Student: Which surface does this minibinder cover on its target, an HTH cro/C1-type domain-containing protein from Bacillus?

The target sequence is: MKIEENVLGKNIKKLRALKGVSRKEMGKDLKTTYRTVSSWETGEKKPRLNKLEEIANYFNVNTASLLKNEIPDKELLNTIKGEDPVERLARLLYEKYMSVPDKHKPRIEEELLKYANKLTTQIDEEE

The 64-residue starting binder is: SSKKEYKRYVKELKKIIKLLYKATLKRAKEKGLSKDDAKYMHMVYVKVSGKLGRKNGGASEKNQ

Predicted complex (target, then binder):
């Protein structure tokens, strides 16, 4: 299966979630509809180049980054520089992880991702 | 010992991750985002924070 089949749609969904806007709000901001935004995210429709550039500008990312399997970390980092509680807690997590001795960092990172995933699947979290 | 130190760091980081998830769910609800969007946003924040923490090796770096 080709990985890039819906790379753009997945990246749009990721960036929209990080920006904290609904499909309706994004549609309004880009002078289109929630249905069109939804169709981009599912891969049902693909934006043309000039709309793709508008989307990239909307998210403050390079247009090429929307087409990559992994959006560059520097571009994602900009999403945790804000002042709301989510961004502050993400920065606290980053800063606390930086204080971990280097010998522990790889194992701790793996365990944190595992724990975070468990929370999102709503499995009972008795540890 | 090193094992006790490891467990202390894991416990503290897990507390922050849980608070982050609760805050993410609240923000998503206030913004009219789906729960799936909130879950995805949470995972991205955790991944980015951990990766950047690993790469910077304990140095405080600007996030501009």
């Amino acid at each position: 299966m080709k990985i890039e089949e819906n790379v753009l749609g997945k990246n749009i969904k990721k960036l929209r979630a990080l920006k904290g806007v609904s499909r309706k709000e994004m549609g309004k901001d880009l002078k289109t509809t929630y249905r069109t935004v939804s169709s981009w995210e599912t891969g049902e429709k693909k934006p043309r180049l000039n709309k793709l550039e508008e989307i990239a500008n909307y998210f403050n990312v390079n247009t090429a980054s929307l087409l990559k399997n992994e959006i560059p970390d520097k571009e994602l980092l900009n999403t945790i520089k804000g002042e709301d509680p989510v961004e502050r807690l993400a920065r606290l997590l980053y800063e606390k992880y930086m204080s971990v001795p280097d010998k522990h960092k790889p194992r701790i990172e793996e365990e944190l991702l595992k724990y975070a995933n468990k929370l999102t699947t709503q499995i009972d979290e008795e540890e | 010992s090193s094992k006790k130190e490891y467990k202390r760091y894991v416990k503290e980081l897990k507390k922050i991750i849980k608070l982050l998830y609760k805050a993410t769910l609240k923000r998503a609800k206030e913004k009219g985002l789906s729960k799936d969007d909130a879950k995805y946003m949470h995972m991205v924040y955790v991944k980015v924070s951990g990766k950047l923490g690993r790469k910077n090796g304990g140095a405080s770096e600007k996030n501009q």

Tutor: It covers a mostly helical surface, where nonpolar target residues such as L18, V86, L93 and L112 lie among charged ones such as D73, K96 and E111. The binder lays two helices across it. All the structures and binding outcomes here are computed predictions, not laboratory measurements. Each step is compared with the template, meaning the best design so far.

Student: What does V44M/Y45V do in helix 2? V44 rests against target K14 and L18, and Y45 against target L18, I80, V86 and A90.

Tutor: It ranks level with the start, which remains the template. M44 keeps only target K14, and V45 only target A90. The contacts don't explain why those losses go unpunished.

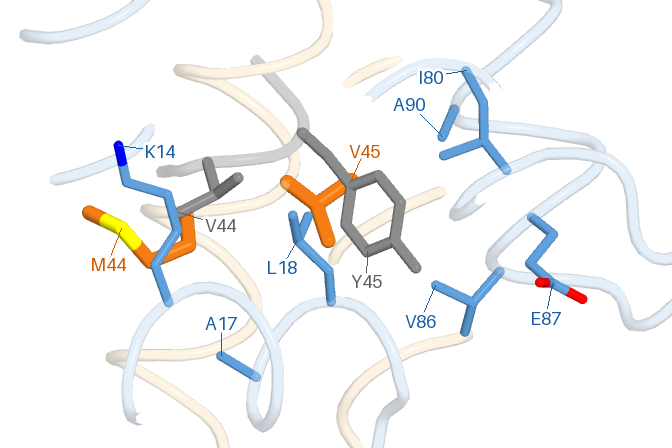
V44M/Y45V near target K14, L18, I80, V86 and A90, with old side chains gray, new ones orange and target residues blue. Here and below, any dashes link polar atoms that lie close in one sampled model; some don't hold up in repeat predictions, and the text doesn't count them.

Student: And E61D, at a loop position with no steady target contact?

Tutor: The ranking holds, and so does the template. The shorter acid finds no lasting partner either, which probably makes the swap unimportant.

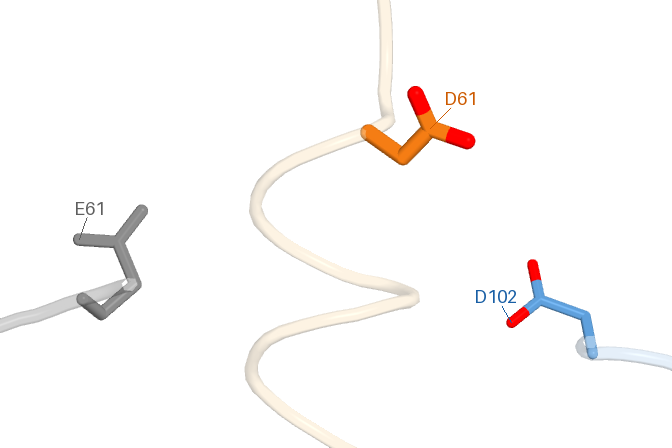
E61D near target D102, with the old binder laid onto the new pose.

Student: How about Y45F/S49V? Besides changing Y45, it replaces a helix 2 serine that hydrogen-bonds to the target's A90 backbone and touches its L93 and Y94.

Tutor: This pair scores above the start and becomes the template. F45 keeps the tyrosine's partners, while V49 gives up the hydrogen bond and nestles against target A90, L93 and Y94. Elsewhere, binder K31 gains a hydrogen bond to the target's G20 backbone. Shedding hydroxyls plausibly suits this greasy patch, though this step alone cannot divide the credit.

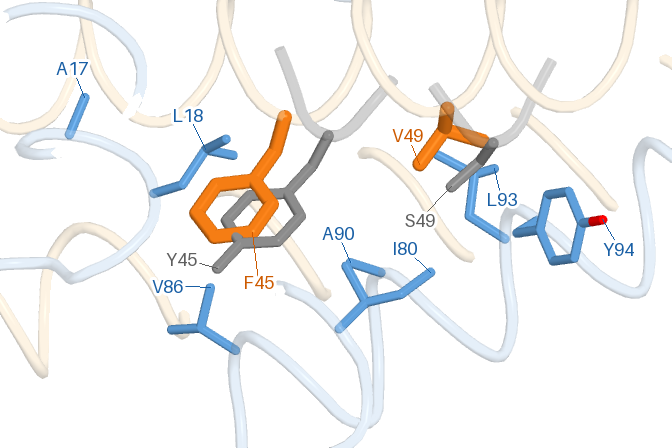
Y45F/S49V among target L18, I80, V86, A90, L93 and Y94.

Student: What of K31Q/K35Q? K31 makes that bond from helix 1, while K35 in helix 2 only grazes target D124.

Tutor: It ranks worse and is dropped. Q31 preserves the bond, and Q35 adds one to target E127, so the contacts offer no explanation. Losing positive charge might matter.

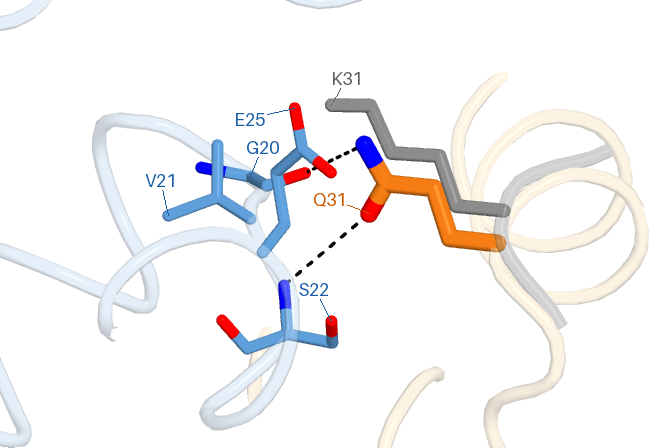
K31Q beside target G20, V21, S22 and E25.

Student: Binder L52, in helix 2, lies against target D73, L76, L77 and Y94. What happens with L52W?

Tutor: It scores below the template, so leucine stays. Tryptophan keeps target L77 and Y94 and reaches I80, but leaves D73 and L76. The broad ring may fit this hollow less neatly.

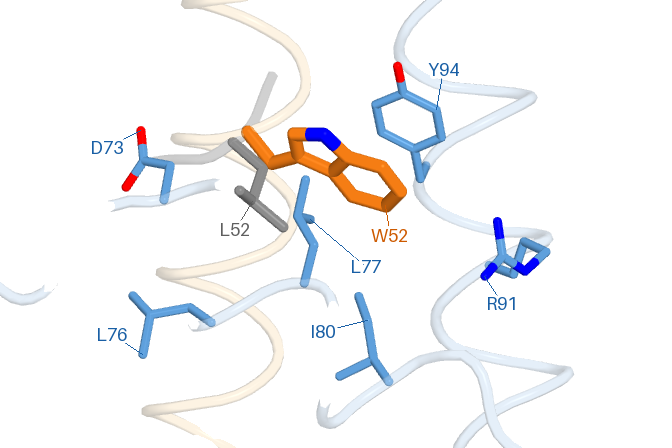
L52W among target D73, L76, L77, I80 and Y94.

Student: And L19E/G53A? L19 in helix 1 touches target L89, and the backbone of G53 in helix 2 hydrogen-bonds to target K105.

Tutor: The result is about even, and neither swap is kept. E19 still meets target L89, while A53 trades the hydrogen bond for contact with target Y94, Y97 and M98. Gains and losses may cancel.

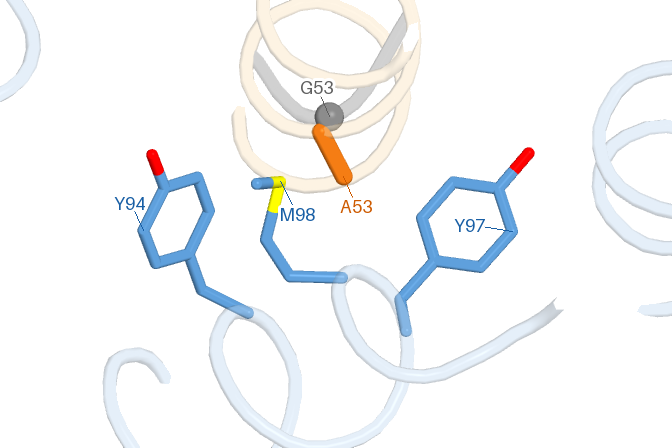
G53A beside target Y94, Y97 and M98.

Student: How does K22E/Y40T fare? K22 in helix 1 has no regular partner, and Y40 in helix 2 leans on target K13 and A17.

Tutor: It ranks worse and is set aside. E22 stays unengaged, and T40 meets target K14 and A17. Nearby contacts shift too, with binder M41 leaving target G20 and binder D36 pairing with target K13. Losing the ring could be the cost, but the charge reversal cannot be excluded.

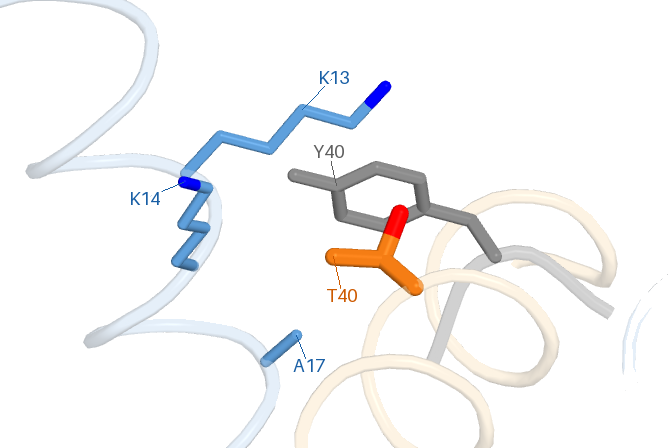
Y40T next to target K13, K14 and A17.

Student: What about T24F/K39S? T24 in helix 1 just brushes target V86, while K39 in helix 2 lies along target T120 and hydrogen-bonds to its backbone.

Tutor: That pair scores below the template, which stands. F24 settles against target V86, and S39 still touches target T120 without the bond. Either the missing bond or the added bulk could be responsible.

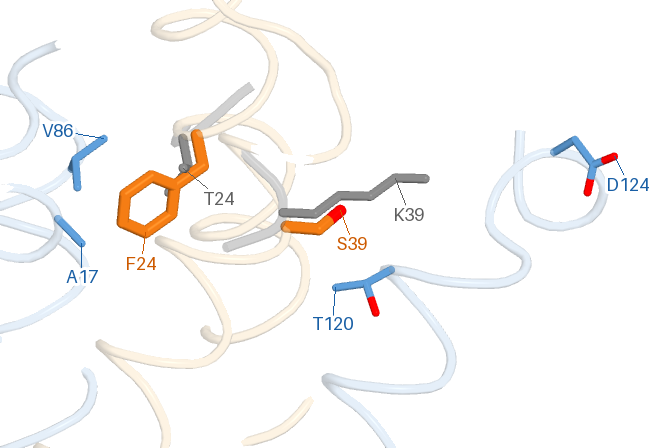
T24F/K39S with target A17, V86, T120 and D124.

Student: Binder I17, in helix 1, sits among target L93, L112, Y115 and A116. What does I17W give?

Tutor: A design that ranks far worse, so isoleucine remains. Tryptophan has the same neighbours, but binder L13 loses target L93 and binder K31 loses its backbone partner. An oversized ring probably shifts how the helix sits.

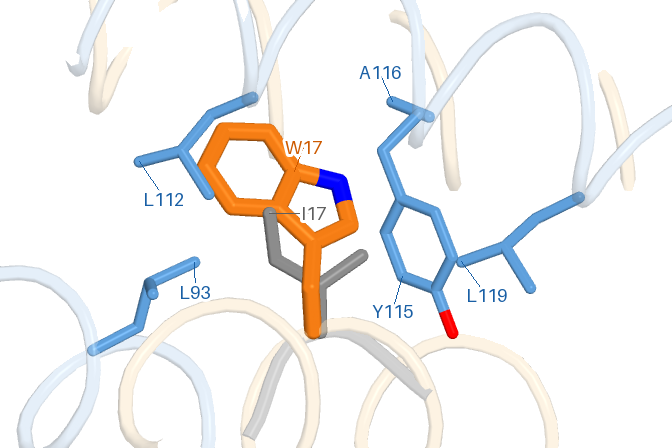
I17W among target L93, L112, Y115, A116 and L119.

Student: And Y6L/G50H? Y6 in helix 1 contacts target H104, R107 and I108 and hydrogen-bonds to E111. G50 in helix 2 hardly reaches target Y97 and E109.

Tutor: It roughly ties with the template and isn't adopted. L6 keeps the packing without the hydrogen bond, and H50 meets target Y97, E109 and L112. The swaps could each be neutral or could offset one another.

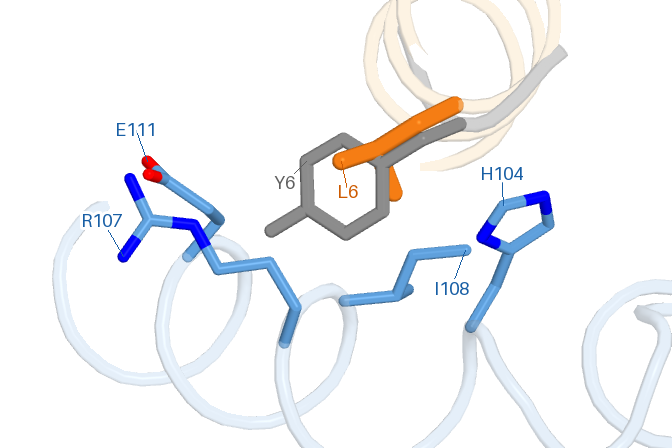
Y6L beside target H104, R107, I108 and E111.

Student: What does Y40D do to the binder's contact with target K13 and A17?

Tutor: The design ranks worse, and tyrosine is retained. Aspartate makes no steady contact, despite the target lysines nearby. Together with the threonine variant, this suggests that the position benefits from the ring's reach and packing surface.

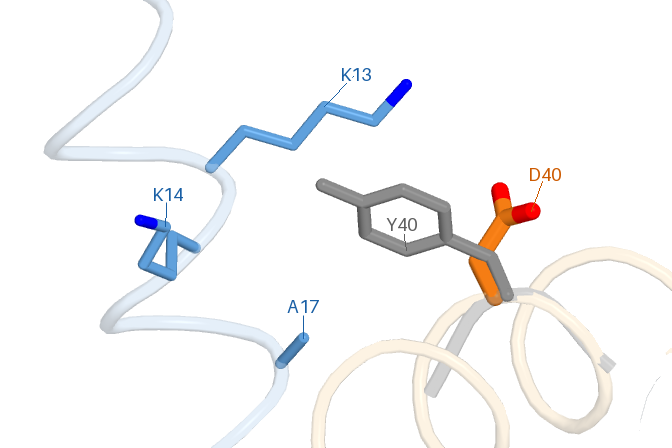
Y40D near target K13, K14 and A17.

Student: What about Y6L alone, replacing the tyrosine that bonds to target E111?

Tutor: It ranks about the same, leaving the template unchanged. Leucine still covers target H104, R107 and I108, so the hydrogen bond looks dispensable. By inference, the histidine paired with it earlier did little either.

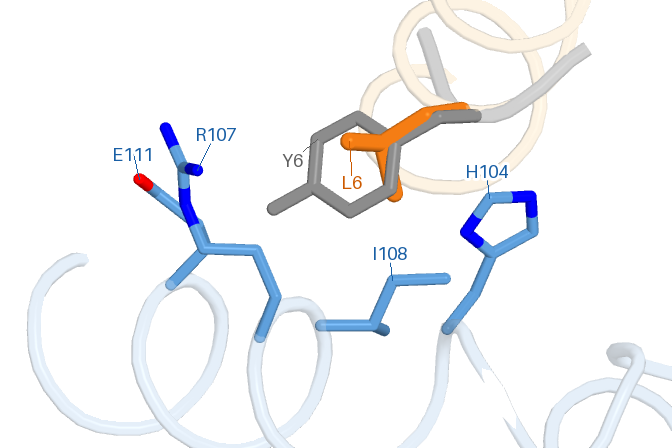
Y6L with target H104, R107, I108 and E111.

Student: And G50L, at the glycine that only skims target Y97 and E109?

Tutor: This ranks better and becomes the new template. L50 presses against target Y97, E109, L112 and L113, likely filling space that glycine leaves empty. Histidine reached most of these without apparent benefit, so nonpolar character or shape seems to count beyond size alone.

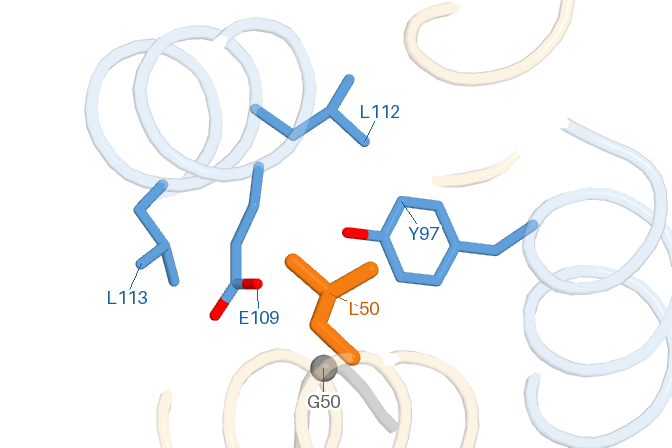
G50L among target Y97, E109, L112 and L113.

Student: Binder F45 touches target L18, I80, V86 and A90. What if F45Y restores the hydroxyl?

Tutor: The two come out even, and phenylalanine stays. Tyrosine keeps those contacts and adds a hydrogen bond to the target's L18 backbone. This hints that S49V drove the earlier paired gain, although the template has changed since.

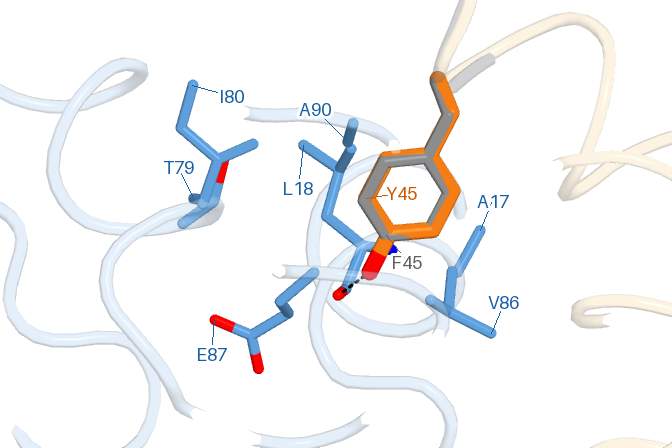
F45Y among target L18, I80, V86 and A90.

Student: How about S2N, at the start of helix 1, in faint contact with target K103 and H104?

Tutor: There is no real change in rank, and serine is kept. Asparagine is just as loosely engaged, presumably too peripheral to matter.

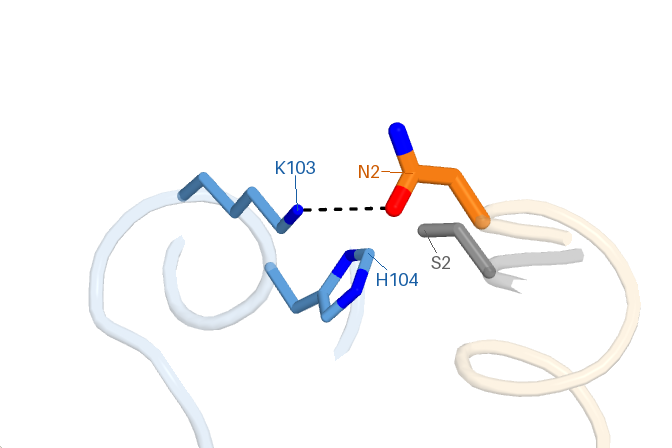
S2N near target K103 and H104.

Student: Binder L33, in the loop between the helices, rests on target S22. What comes of L33I?

Tutor: It scores above the template and is carried forward. I33 also rests on target S22, while binder D37 gains a salt bridge to target R16. Branching nearer the backbone might steady the loop and position helix 2, but the direct contact doesn't explain the gain.

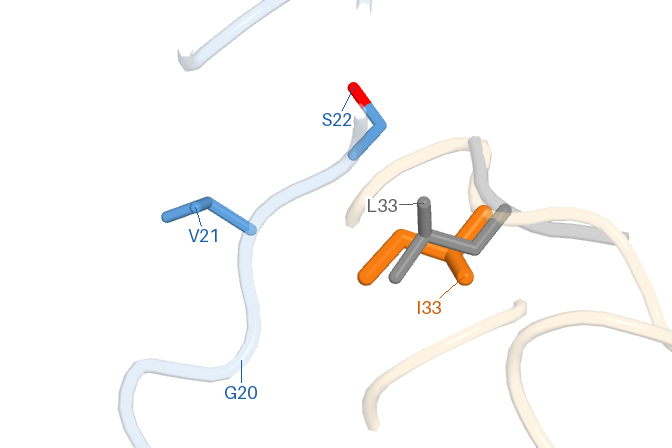
L33I beside target G20, V21 and S22.

Student: How does F45Y fare on this template, where the ring still meets target L18, I80, V86 and A90?

Tutor: It ranks level again, so F45 remains. The hydrogen bond to the target's L18 backbone returns, perhaps only repaying the cost of taking the hydroxyl out of water.

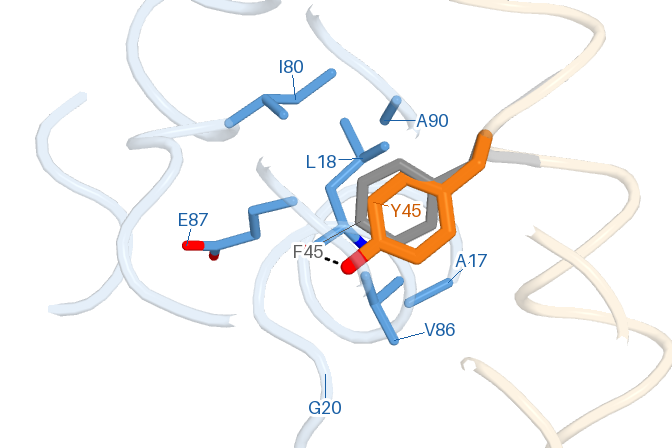
F45Y with target L18, G20, I80, V86 and A90.

Student: And V10K, where the helix 1 valine touches target I108 and E111?

Tutor: The ranking is essentially unmoved, and valine stays. K10 contacts only target E111, and binder K14 loses its salt bridge to that glutamate. This part of the interface appears tolerant.

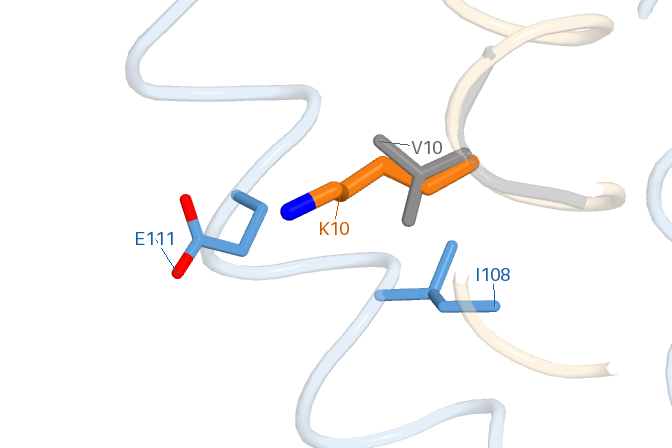
V10K beside target I108 and E111.

Student: What does I17Y do in the pocket formed by target L93, L112, Y115 and A116?

Tutor: It scores far below the template and is discarded. Tyrosine keeps target Y115 and A116 and reaches L119, but loses L93 and L112. As with tryptophan, a large ring seems unable to sit where isoleucine does.

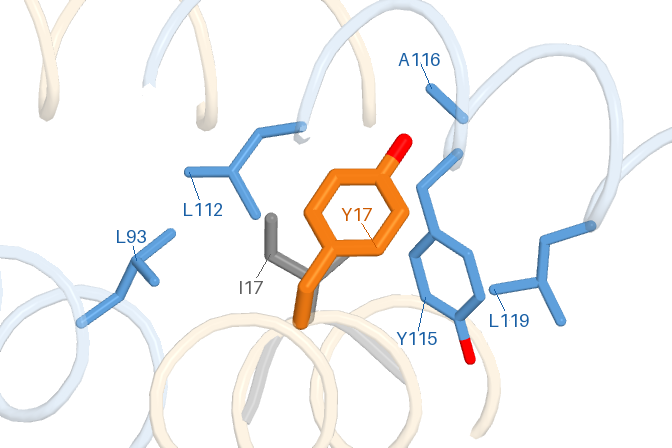
I17Y among target L93, L112, Y115, A116 and L119.

Student: Which design comes out best overall?

Tutor: The one carrying L33I/Y45F/S49V/G50L. It ranks far better than the start, and its interface is predicted with confidence.

Its sequence is: SSKKEYKRYVKELKKIIKLLYKATLKRAKEKGISKDDAKYMHMVFVKVVLKLGRKNGGASEKNQ

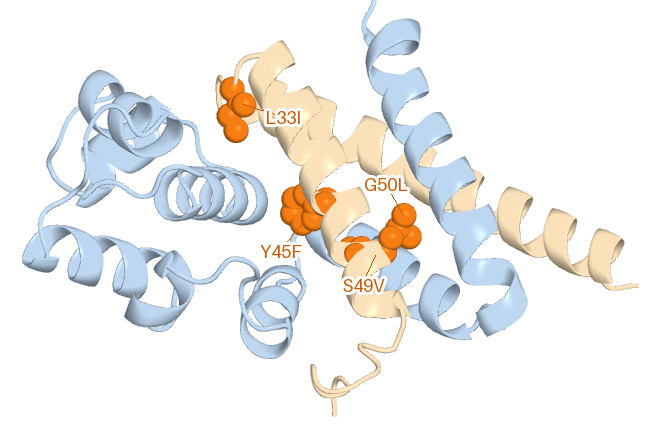
The whole final complex, with the target pale blue, the binder pale orange and the L33I/Y45F/S49V/G50L side chains as orange spheres.

Student: So what does this target want from a binder?

Tutor: The predictions favor well-fitted aliphatic side chains at the core. On the binder, that means isoleucine at 17 against target L93 and L112, leucine at 50 against target Y97, L112 and L113, leucine at 52 against target L76 and L77, and probably valine at 49 against target A90 and Y94. Around that core, they favor isoleucine at binder position 33 and tyrosine at 40, while 45 accepts phenylalanine or tyrosine equally. Binder positions 2, 6, 10 and 61 tolerate the swaps tried.

The binder's lysines at 22, 31, 35 and 39 and its threonine at 24 are safer kept, though that evidence comes only from paired swaps. An extra hydrogen bond does not by itself promise better predicted binding. The models argue against a short polar residue at binder position 40, tryptophan at 52 and, above all, a large aromatic ring at 17.